# Side-chain changes in a minibinder against a YtfJ family protein

The starting design was a 71-residue helical minibinder, set against a YtfJ family protein from Gallibacterium mainly through its first helix. All structures were generated by a model, and the effects on binding were predicted from them, not measured.

Target: MKRVRQLFMLSLVFPFSAMAHNLTVGQAPIAVNNVQSGEIILNGDKVQYQAWNSNTLAGKVRVVQHMAGRISVKSMNDPLMDKIKAAHFPHDKYQTTTIVNVADATLGMSSMAKSKTEKGKKEFPYTSVIVDENGKVKNAWQLRPENSLILVLDKQGKVQFAKEGKLSDAENKQVVDLVSKLIQQ

Starting binder: QHLPLTDEEQAFLEQFDRDYERMYRRMQRARARGASPEALAQMDDDFFEEVFNDPFLKRRPDLARLVERRR

A model of the two together, with the target as the first chain:
Amino acid sequence: MKRVRQLFMLSLVFPFSAMAHNLTVGQAPIAVNNVQSGEIILNGDKVQYQAWNSNTLAGKVRVVQHMAGRISVKSMNDPLMDKIKAAHFPHDKYQTTTIVNVADATLGMSSMAKSKTEKGKKEFPYTSVIVDENGKVKNAWQLRPENSLILVLDKQGKVQFAKEGKLSDAENKQVVDLVSKLIQQ
Amino acid sequence: QHLPLTDEEQAFLEQFDRDYERMYRRMQRARARGASPEALAQMDDDFFEEVFNDPFLKRRPDLARLVERRR
């Protein structure tokens, strides 16, 4: 009797692990406010953090990369990001946004994940880089834990493409072509 | 210059993350039982020595460099 009840309760947990994200093409993402540590601001050699609100995503075409601070996740879509860098999209019309979810970082590596993120901002200072200590963005957008998201936003901050996980070569080309099209509108 | 990771390479990195977390929990337990900072550092060193001696990684120097940069 007791053992059967335990197994039945365990089976009710599994449906929630398969829920899809809530990023809908043609709509702005669900608003997220006061994300901390927040956006990395460079002041000379000094790193500063500013609490971040997702309404700042409007105004430019963006590829938004949201990823857990894990080696298996951070490397997942590097081929796409290399293509974006090589395209040299004009900074007045385009900005890459990177959101690092430290709450899902590899246990014991959170400080290193944050430090590596700061180093990345110094290397590519035109990129918008956000450190999310509490997984606030992941929760608001209903993203899978310990994973990657590629999100494309138009100038009005509306979703044009959203995919979790590794993109194919065809999807990488689709994203680059989509950004090129959106920039020219 | 990042070539796409194969499915096998992606699976290796996922396992590496899990193995590191398992080792880190062992370090936390050892600390709770009074292990010295030097003993804890040796556990970390032994873990990475095992990782870099893995034949899968030895055959893939680009993947090995990626793991090394995360250390």

Along binder helix 1, Q10, L13 and F16 met target I71 and S72, D17 and E21 lay beside target R70, and Y20, Y24 and R25 covered the target's L107–M109 loop. The binder's N-terminal loop reached target D78, P79, D82 and K166, while helix 4 sat near target I71, K74 and K116. Each design was made from and compared with the baseline, the best design so far.

## 1. H2E/D17M

Binder H2 rested on target D78 and hydrogen-bonded to D82, while binder D17 touched target R70 and hydrogen-bonded to S72 and T106. Predicted binding was reduced. No reliable pose emerged, but methionine cannot reproduce aspartate's hydrogen bonds, and glutamate may be repelled by the target's aspartates.

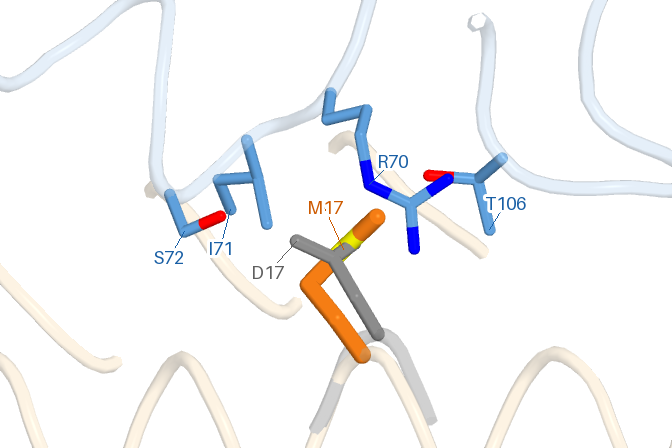
D17M overlaid on the baseline pose near target R70, S72 and T106, with the old side chain gray, the new one orange and target residues blue. Throughout, dashed lines are the polar contacts of just the one model drawn; the description keeps to bonds found in a majority of the models.

## 2. R18E/E21Q

Binder R18 had no lasting target contact, whereas E21 formed a salt bridge with target R70 and a hydrogen bond to the L107 backbone. The modelled interface deteriorated, leaving the new contacts uncertain. Glutamine keeps glutamate's shape without its charge, so losing the salt bridge is a plausible cause, though R18E may have contributed.

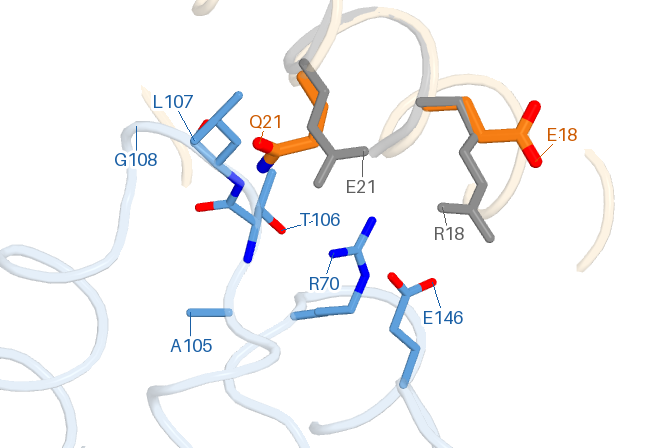
E21Q and R18E on the baseline pose, with target R70, T106 and L107.

## 3. E14L/E21K

Binder E14 only grazed target S72, while binder E21 paired with target R70. This design was predicted to bind more weakly. Its placement was unresolved, but lysine would bring a positive charge toward that arginine, probably turning attraction into repulsion.

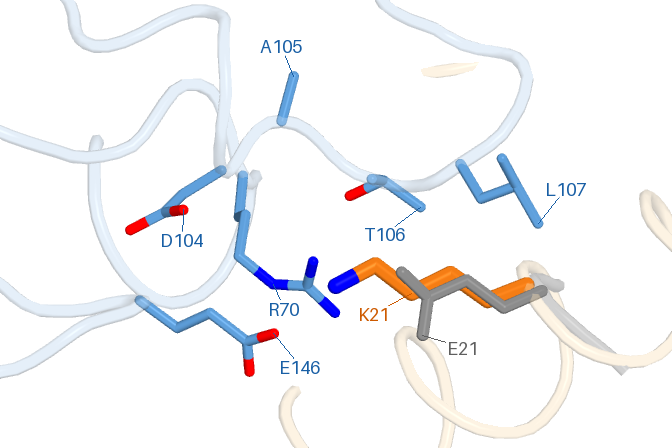
E21K on the baseline pose, with target R70, L107 and E146.

## 4. H2N/Y24H

Binder H2 lay against target D78 and D82, and binder Y24 against target L107 and G108. Predicted binding was reduced, and the binder could not be placed with confidence. Both replacements are smaller and may have covered their patches less well.

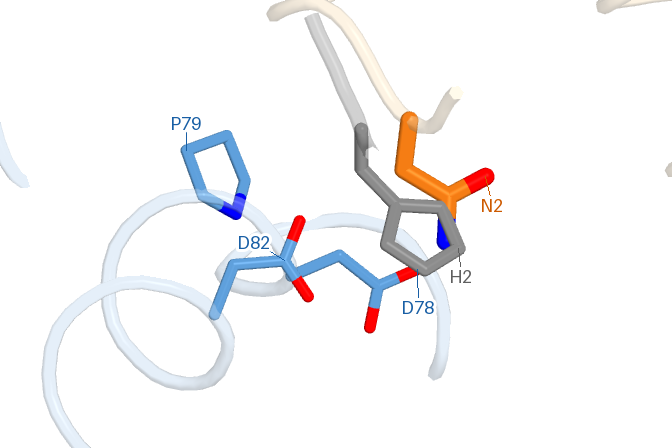
H2N on the baseline pose, with target D78, P79 and D82.

## 5. D17L/Y24W

Binder D17 hydrogen-bonded to target S72 and T106, and binder Y24 leaned on target L107 and G108. The modelled interface deteriorated, with no dependable new contacts to inspect. Leucine roughly resembles aspartate in shape but would leave those polar partners unsatisfied, and tryptophan might crowd the loop.

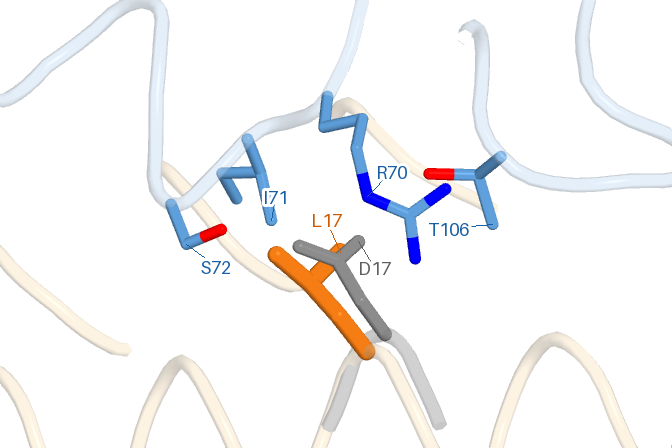
D17L on the baseline pose, with target R70, S72 and T106.

## 6. E14H/Y24H

Binder E14 sat at the fringe of target S72, and binder Y24 covered target L107 and G108. The pair was predicted to weaken binding, and the pose was uncertain. The recurrence of Y24H suggests that a smaller, more polar ring suits the target's leucine poorly, although it was never tried alone.

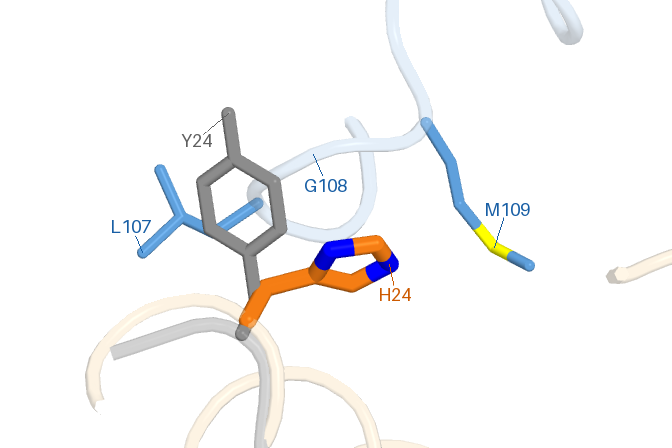
Y24H on the baseline pose, with target L107, G108 and M109.

## 7. D17I/Y20W

Binder D17 engaged target R70, S72 and T106; a helical turn away, binder Y20 lay on target G108 and M109. Predicted binding was reduced. Without a trustworthy pose, the cause could be lost hydrogen bonds, tryptophan's bulk, or both.

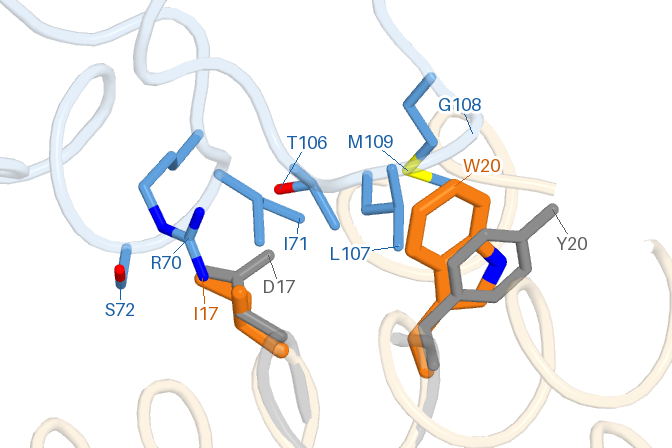
D17I and Y20W on the baseline pose, with target S72, T106, G108 and M109.

## 8. H2S/R70G

Binder H2 hydrogen-bonded to target D82. The binder's own R70 touched target I71, close to the like charge of target K74. The modelled interface deteriorated and gave no clear pose. Glycine removes that repulsion but offers no side-chain packing and tends to loosen helices, while serine may fall short of target D82.

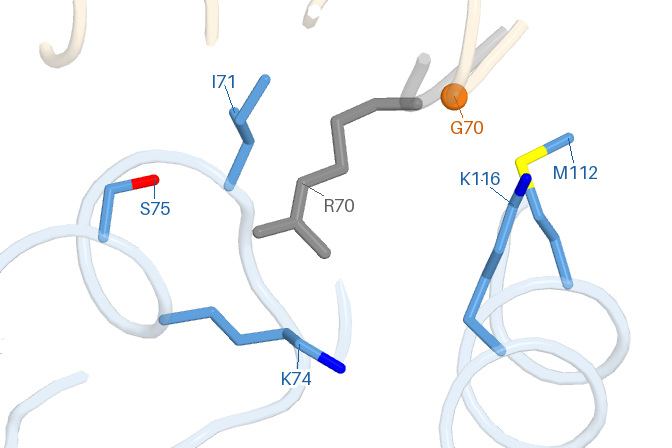
Binder R70G on the baseline pose, with target I71, K74 and K116.

## 9. H2S/Y24F

Binder H2 contacted target D78 and D82, and binder Y24 met target L107 and G108. This design was predicted to bind more weakly, with its contacts undetermined. Phenylalanine preserves the ring, which points tentatively to H2S, though tyrosine's hydroxyl could also matter.

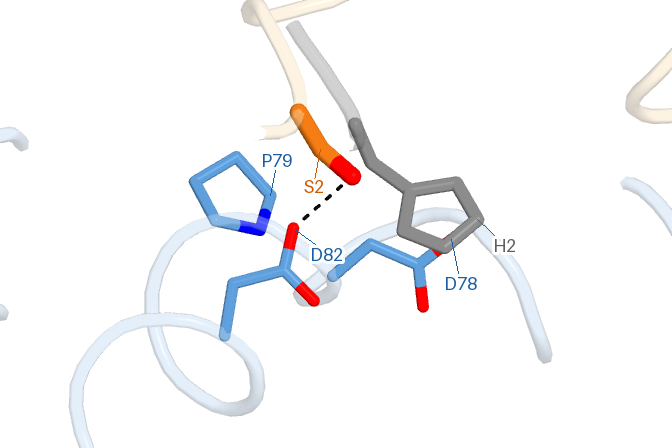
H2S with target D78, P79 and D82.

## 10. R69E/R70A

In the starting design, still the baseline, binder R69 made a backbone hydrogen bond to target K116, and binder R70 lay on target I71 near K74. Predicted binding was greatly improved, and both changes entered the baseline.

Binder E69 kept the backbone bond, and A70 nestled against target I71 and M109. Binder F16 and Y20 gained contact with target M109 and T106, respectively, although binder D17 lost its bond to the target S72 backbone and binder L66 left target I71. Removing positive charge near the target's lysines probably helped, and alanine, unlike glycine, supports both helix and packing. Neither change can be credited alone.

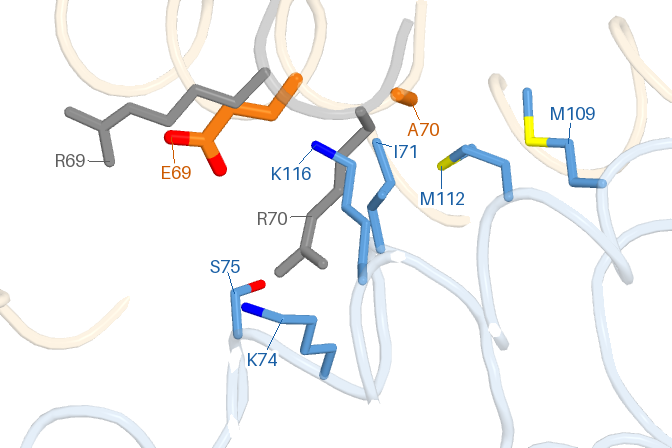
Binder R70A and R69E with target I71, K74, M109 and K116.

## 11. F16L/D17N

Binder F16 now spanned target I71 and M109, while binder D17 touched target R70 and hydrogen-bonded to S72 and T106. The modelled interface deteriorated sharply, and no convincing pose remained. Asparagine can hydrogen-bond but lacks a charge to complement the target's arginine, and leucine may underfill the ring's space.

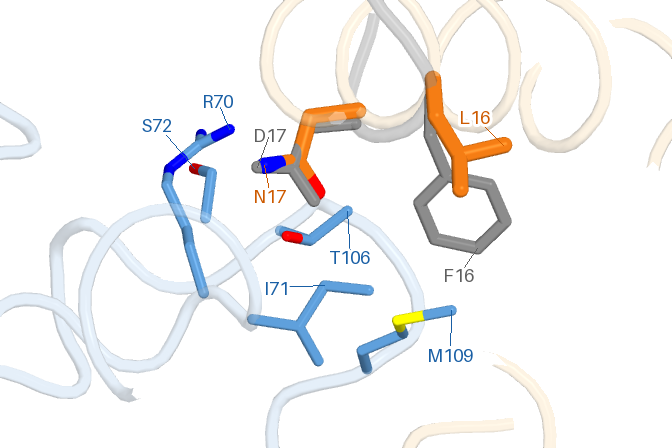
D17N and F16L on the baseline pose, with target R70, I71, S72 and M109.

## 12. Q10E/A70G

Binder Q10 hydrogen-bonded to the target S72 backbone, and binder A70 touched target I71 and M109. Predicted binding was greatly reduced. The new contacts were unclear, but glutamate cannot donate a hydrogen bond as glutamine can, and glycine probably cost packing and helix stability.

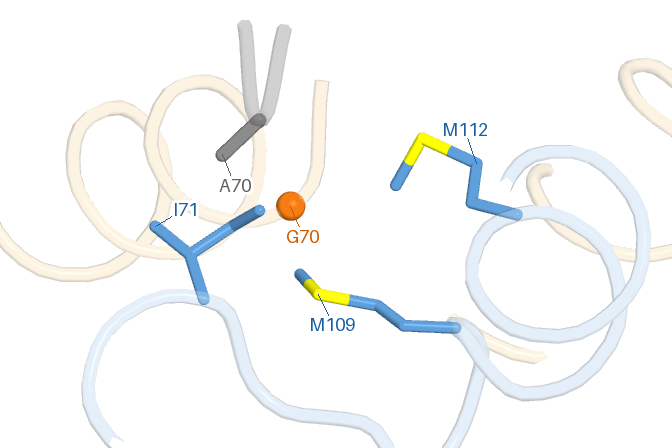
A70G with target I71, M109 and M112.

## 13. D44R/A70Y

Binder D44, in helix 2, made no consistent target contact, while A70 sat against target I71 and M109. The design was predicted to bind more tightly and became the baseline, retaining E69.

Binder Y70 reached across target I71, M109, M112 and K116, whereas binder R44 merely brushed target M112. Binder E69 gained a salt bridge with target K116, and binder D17 recovered its bond to the target S72 backbone. Binder L66 regained target I71 but left S75. The ring's broader coverage of a largely hydrophobic patch is the likeliest explanation, though D44R may have shared in the gain.

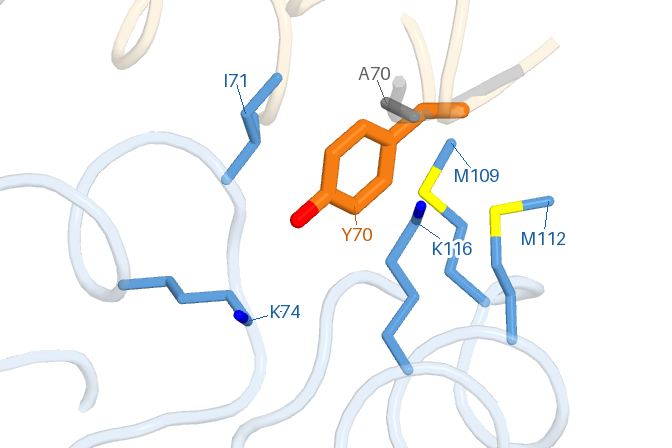
A70Y with target I71, M109, M112 and K116.

## 14. L13K/Y20S

Binder L13 pressed against target I71 and S72, and binder Y20 covered target T106, G108 and M109. The result was predicted to bind far more weakly and had no settled pose. Lysine would put a charge against a nonpolar surface, and serine would probably leave a gap where the ring had been.

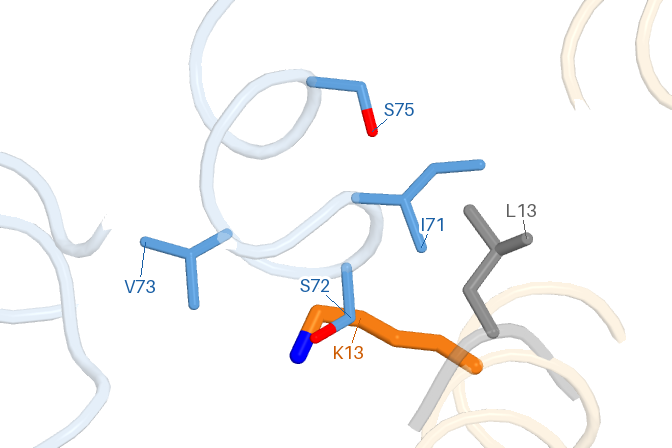
L13K on the baseline pose, with target I71, S72 and S75.

## 15. Q10M/E14V

Binder Q10 hydrogen-bonded to the backbone of target S72, which binder E14 only skimmed. The modelled interface deteriorated, so neither change was kept.

Binder M10 touched target S72 without the hydrogen bond, and binder V14 remained peripheral. Backbone bonds from binder H2 and L5 to target D82 and K166 disappeared, as did the salt bridge between binder D17 and target R70. Losing glutamine's anchor may have shifted the binder enough to disturb these other contacts.

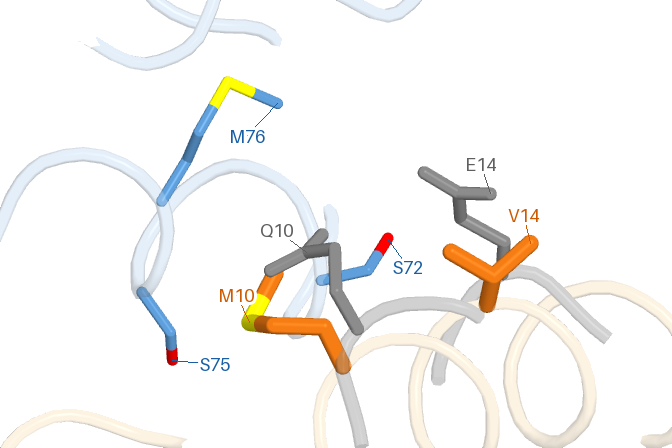
Q10M and E14V with target S72, S75 and M76.

## The resulting binder

Design 13 was the best overall, carrying D44R/R69E/R70Y relative to the start. Its interface was modelled with confidence, and its predicted binding was greatly improved over the starting design.

Final binder: QHLPLTDEEQAFLEQFDRDYERMYRRMQRARARGASPEALAQMRDDFFEEVFNDPFLKRRPDLARLVEEYR

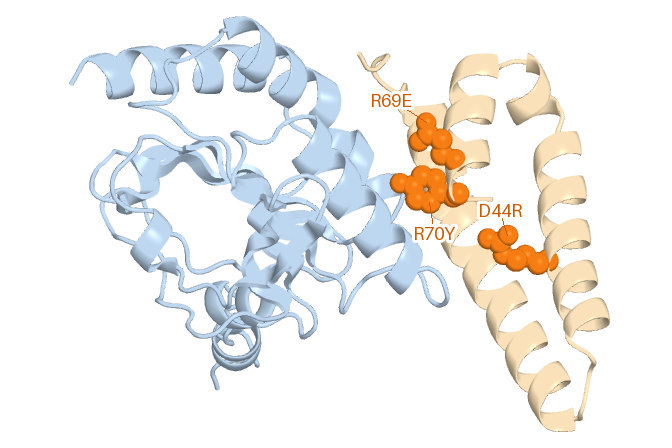
The final complex, with the target pale blue, the binder pale orange and the side chains that differ from the start as orange spheres.

## What this target wants from a binder

Because changes came in pairs, preferences at single positions are inferences. The predictions favor a helix 1 with acidic D17 and E21 facing target R70 and its polar surroundings, and Q10 hydrogen-bonding to the target S72 backbone. Around these, they favor nonpolar binder L13 and F16 on target I71, aromatic binder Y20 and Y24 on the target's T106–M109 loop, and binder H2 beside target D82.

In helix 4, they favor an acid at binder position 69 near target K116, and at binder position 70 an uncharged side chain covering target I71 and the nearby methionines, with tyrosine in the best design. They argue against neutralizing binder D17 or E21, shrinking the helix 1 rings, placing glycine at binder position 70, or bringing positive charge toward target I71 and K74.